# Mutations in a minibinder against a JAB domain-containing protein

The target was a JAB domain-containing protein from Bacteria candidate phyla.

Target sequence: MIVTPEERRAIEQQAVAEYPYEACGVIMTRGRERRLLRCRNAQNELHARDPHRFPRDGRTAYRIDDADRLRMIRLEQDGWSVAVIYHSHVDAGAYFSATDRQQALLQGEPLYPDVTYLVVSVVDRRVAGAAAFRWDPAARDFVPVPLGEPWAGPPAPPAPVERPGERR

Starting minibinder: SIDEELERAETEGRIALRLLIVIADIGIDEVAVARQSAGGITRRELERPLSRLEKAHSQFAQKLQELRRARARWRAR

All structures and binding outcomes described here came from computation rather than experiment.

## 1. Positions 14, 18, 28 and 32

The first variant changed R to Y at position 14, R to S at 18, I to T at 28 and A to V at 32. Against the starting design, it lost heavily on predicted affinity.

All four sites lay on the binder's first helix. R18 had formed a salt bridge with target E76 and hydrogen bonds to Y112 and the L111 backbone, while R14 bonded to the target's P110 backbone. I28 and A32 only grazed the target. The variant could not be placed reliably, plausibly because it lacked both arginines.

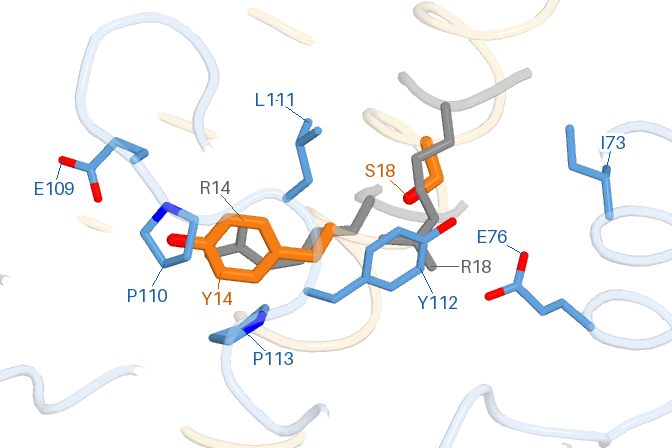
R to S at position 18 and R to Y at 14 near target E76, P110 and Y112, with old side chains gray, new ones orange and target residues blue. Here and below, any dashes link polar atoms that lie close in one sampled model; some don't hold up in repeat predictions, and the text doesn't count them.

## 2. Position 28

With I to D at position 28, the interface was predicted to become weaker.

I28 had only brushed target R53. Aspartate might have paired with that arginine, but no dependable pose emerged, and so slight an original contact did not explain the loss.

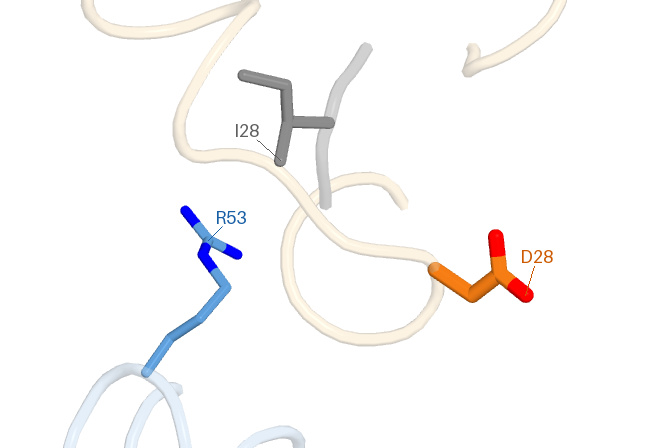
I to D at position 28 beside target R53, overlaid on the earlier pose.

## 3. Positions 18, 25, 26 and 28

Given R to Y at position 18, D to S at 25, I to K at 26 and I to T at 28, the variant was expected to fall far short of the working design, still the starting sequence.

Its placement was uncertain. The mutations removed the charges that paired binder R18 with target E76 and binder D25 with target R63 and R69, and replaced I26, which had rested against target D66. Lost charge pairing was a likely contributor, though no mutation was isolated.

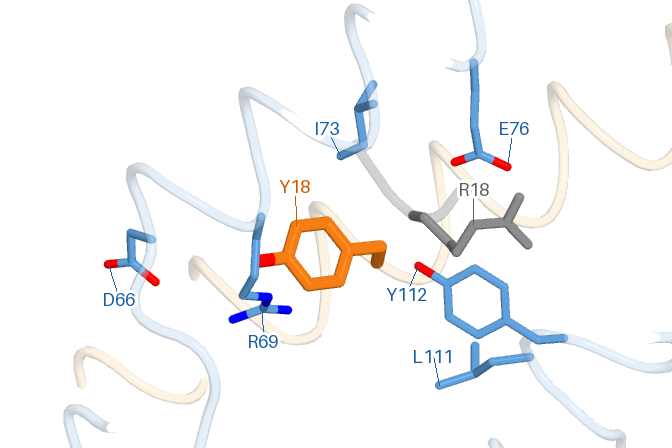
R to Y at position 18 near target E76, L111 and Y112, overlaid on the earlier pose.

## 4. Position 36

The mutation Q to W at position 36 looked like a step backward in predicted binding.

Late in the first helix, Q36 had donated a hydrogen bond to the backbone of target R49. Rigid, bulky tryptophan may have been unable to reproduce it, although the model offered no trustworthy arrangement to inspect.

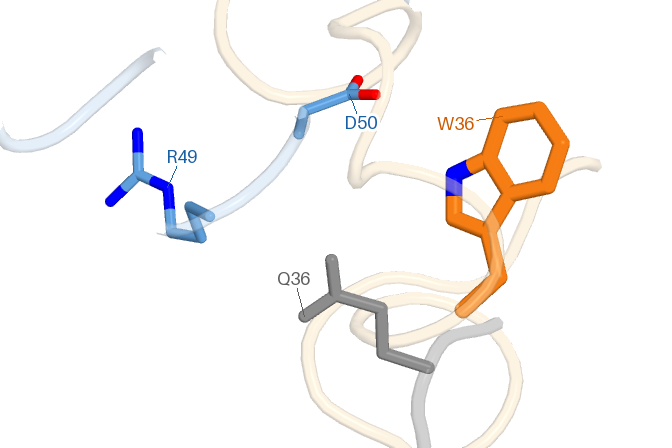
Q to W at position 36 near target R49 and D50, overlaid on the earlier pose.

## 5. Position 25

The variant with D to L at position 25 lost to the working design on computed affinity.

Leucine could not replace the salt bridges from D25 to target R63 and R69, and the binder found no well-defined position. This suggested that the site facing these arginines preferred an acid to a hydrophobic group.

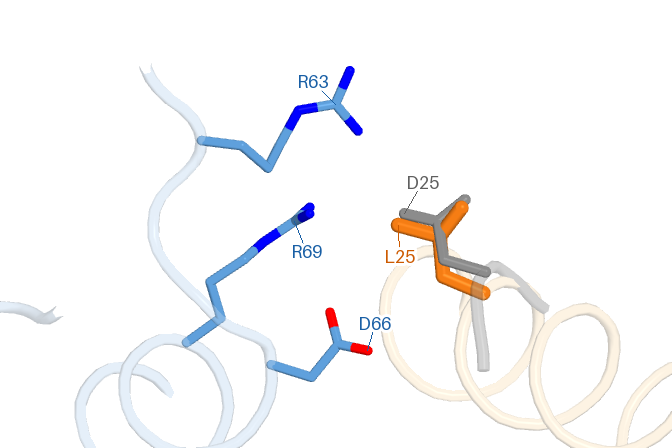
D to L at position 25 with target R63, D66 and R69.

## 6. Positions 18, 22, 29 and 74

Under R to K at position 18, V to F at 22, D to N at 29 and W to F at 74, the modelled interface became weaker.

Lysine kept the charge facing target E76, whereas asparagine gave up D29's salt bridges to target R49 and R53. Phenylalanine added bulk where V22 had fitted against target R69 and L70. W74, on the second helix, had no stable contact. With the pose unresolved, the loss could not be apportioned.

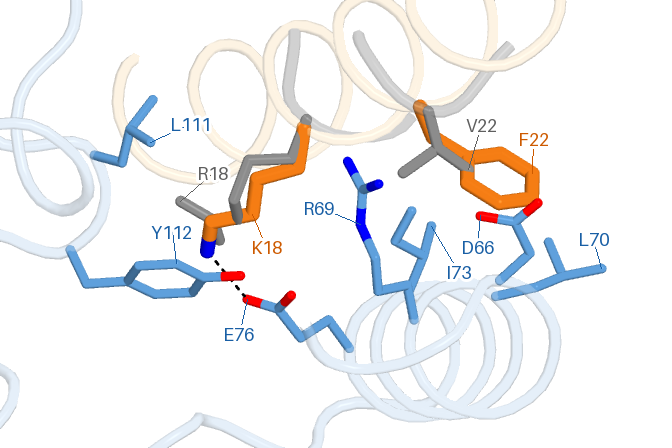
R to K at position 18 and V to F at 22 near target R69, L70 and E76.

## 7. Positions 14, 22, 37 and 49

With R to D at position 14, V to L at 22, S to T at 37 and P to L at 49, the variant was expected to bind less well than the working design.

No reliable complex was obtained. Aspartate could not donate R14's hydrogen bond to target P110, and leucine may have crowded target R69 and L70. Binder S37 and P49 had made no lasting contacts, although indirect effects remained possible.

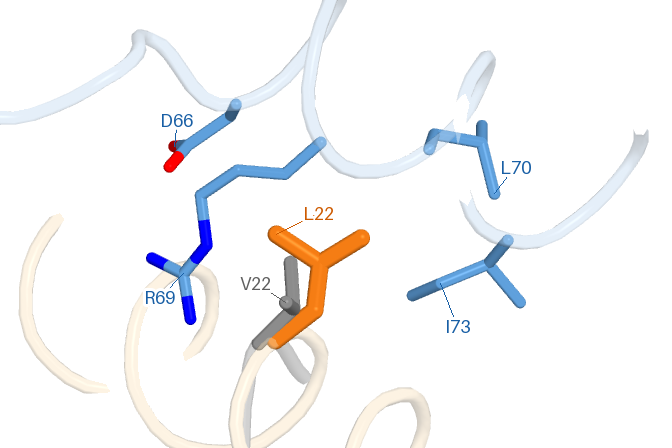
V to L at position 22 among target D66, R69, L70 and I73.

## 8. Positions 18, 22, 26 and 29

Combining R to K at position 18, V to Y at 22, I to F at 26 and D to Q at 29 amounted to a large predicted setback.

Besides altering the partners of target E76, R49 and R53, it put aromatic rings on successive helical turns facing target D66, R69 and L70. These may have prevented a close approach of the helices, but the pose was too uncertain to tell.

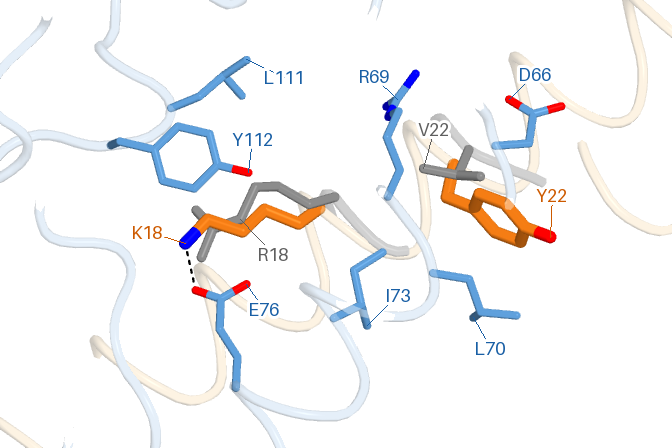
R to K at position 18 and V to Y at 22 near target R69, I73 and E76.

## 9. Positions 14, 15, 18 and 33

This variant carried R to Y at position 14, I to L at 15, R to Y at 18 and V to A at 33. Its predicted affinity was far below the working design's.

I15 had leaned on target E76, and V33 had scarcely reached target R49. The larger chemical change was the loss of both arginines that bonded to the target loop around P110. As in variant 1, that loss accompanied an unresolved pose.

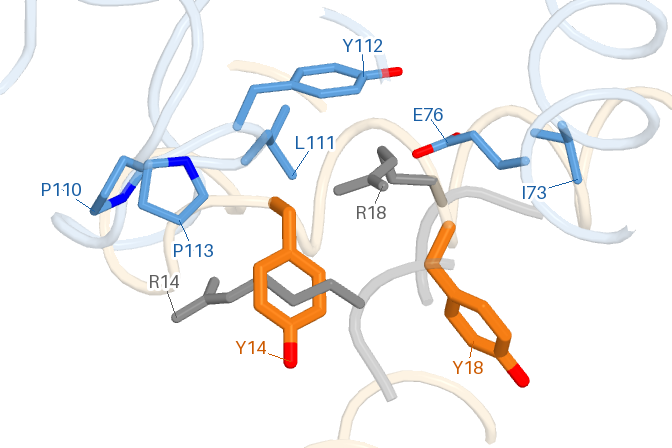
R to Y at positions 18 and 14 near target E76, P110 and Y112, overlaid on the earlier pose.

## 10. Positions 18, 19, 25 and 57

After R to I at position 18, L to F at 19, D to E at 25 and H to R at 57, a weaker interface was predicted.

Isoleucine could form no salt bridge with target E76, and phenylalanine enlarged the side chain meeting target I73. Position 25 remained acidic, while H57 had been marginal to target L106 and Q107. The binder's location was again doubtful, with the charge lost at 18 one possible cause.

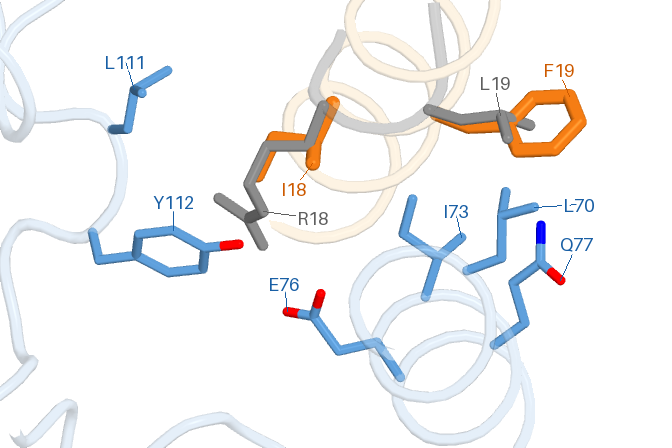
R to I at position 18 and L to F at 19 near target I73, E76 and Y112.

## 11. Position 29

Given D to N at position 29, the variant was expected to surpass the working design by a wide margin.

D29 had formed salt bridges with target R49 and R53, but also sat close to the negatively charged target D66. Neutral N29 lay against R49 instead. Binder I26 gained contact with target L70, while R14 and Q36 lost their hydrogen bonds to the target backbone.

Relief of repulsion from D66 apparently outweighed the lost bonds. The same mutation had appeared in variant 6, where its companions presumably masked the benefit. This variant became the working design.

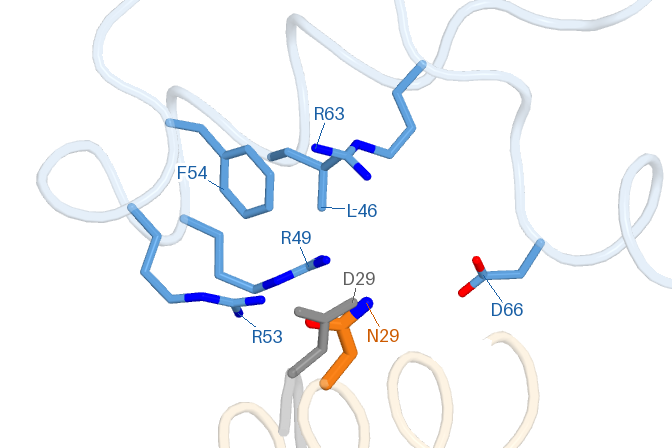
D to N at position 29 among target R49, R53, F54 and D66.

## 12. Positions 6, 10, 25 and 52

The mutations L to I at position 6, E to F at 10, D to E at 25 and R to S at 52 together looked like an improvement in predicted binding.

Only position 25 held a steady contact, the longer glutamate preserving the salt bridge to target R69. The binder shifted: I15 met target Q77, I21 met target L106, and N29 hydrogen-bonded to target R53. Meanwhile, R14 left target P113, V22 left target I73, and R18 lost its bond to the target's L111 backbone. No single mutation could be credited, and all four were carried forward.

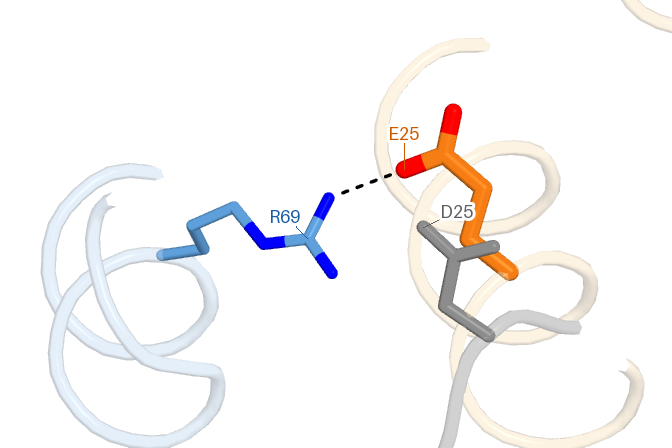
D to E at position 25 beside target R69.

## 13. Position 49

Against the working design, the variant with P to L at position 49 lost heavily on predicted affinity.

Neither side chain at this second-helix site made steady target contact, yet the pose moved. Binder I15, I21 and N29 lost contact with target Q77, L106 and F54, respectively, and binder R43 approached the like-charged target R53. Recovered contacts at R14 and V22 did not compensate. Proline constrains the backbone, so its removal may have altered the binder's shape.

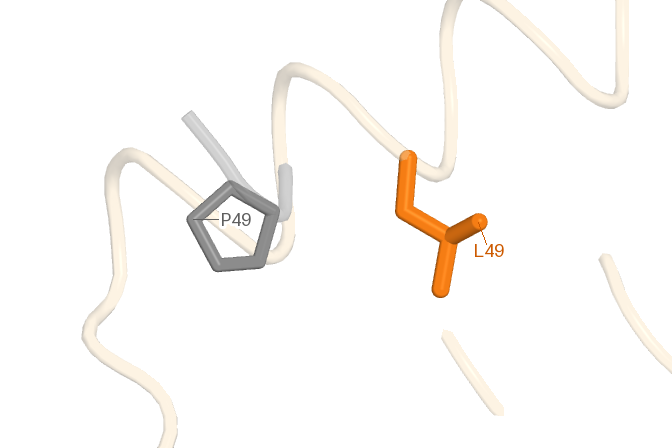
P to L at position 49, with the old binder overlaid on the new pose and no target residue close enough to draw.

## 14. Position 18

Under R to K at position 18, the modelled interface became neither appreciably stronger nor weaker.

Like arginine, lysine formed a salt bridge with target E76 and lay against target L111 and Y112. A long, positive side chain therefore seemed sufficient in this pose. The working design retained R18.

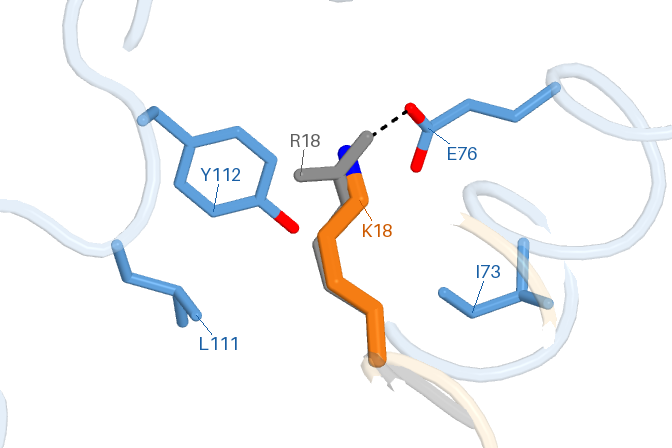
R to K at position 18 with target E76, L111 and Y112.

## 15. Positions 35, 44, 61 and 62

With R to I at position 35, R to E at 44, A to V at 61 and Q to E at 62, the variant was expected to fall far short of the working design.

Positions 35 and 44 stayed without stable contacts. On the second helix, A61 had nestled against target L106 and Q107, whereas V61 met E109, P110 and P113 in a shifted pose. Q62 had skimmed target Q107, but E62 lay near the like-charged E109. Binder S51 gained hydrogen bonds to Q107, yet the contact losses and R43 repulsion of variant 13 recurred. Added bulk and repulsion may both have contributed.

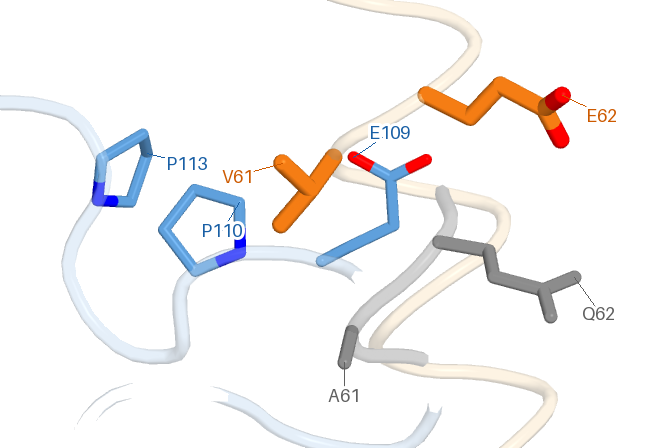
A to V at position 61 and Q to E at 62 near target E109, P110 and P113, with the old binder overlaid on the new pose.

## The resulting design

Variant 12 was the best overall, with a confidently modelled interface and far better predicted binding than the start. It carried L to I at position 6, E to F at 10, D to E at 25, D to N at 29 and R to S at 52.

Final sequence: SIDEEIERAFTEGRIALRLLIVIAEIGINEVAVARQSAGGITRRELERPLSSLEKAHSQFAQKLQELRRARARWRAR

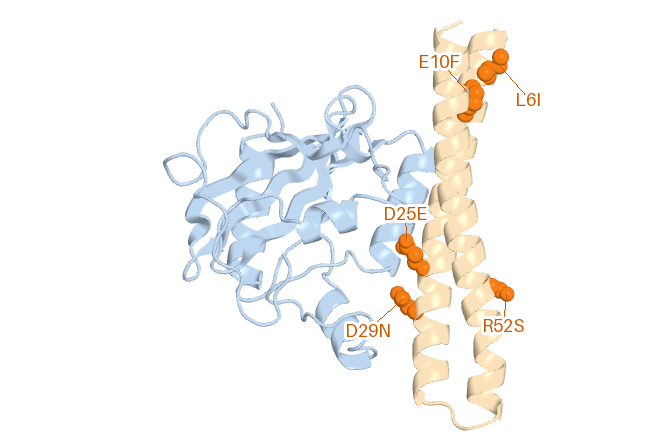
The final complex, with the target pale blue, the binder pale orange and side chains differing from the start as orange spheres.

## What the predictions favored

The first helix carried most of the interface. The predictions favored arginine or lysine at binder position 18 for target E76, an acid at 25 for target R69, and neutral asparagine at 29, by target R53 and F54. Aliphatic binder residues at 15, 19, 21, 22 and 26 supplied packing, while E30 paired with target R49 and Q36 bonded to target D50. On the second helix, S58, A61, Q65 and R68 engaged the target loop from L106 to P113.

Single mutations argued against aspartate at binder positions 28 and 29, leucine at 25, tryptophan at 36 and exchanging P49 for leucine. Combined mutations argued, less firmly, against an uncharged residue at 18, larger side chains at 22, 26 or 61, and an acid at 62. Overall, the predictions favored pairing the target's charges without placing a like charge beside their neighbors.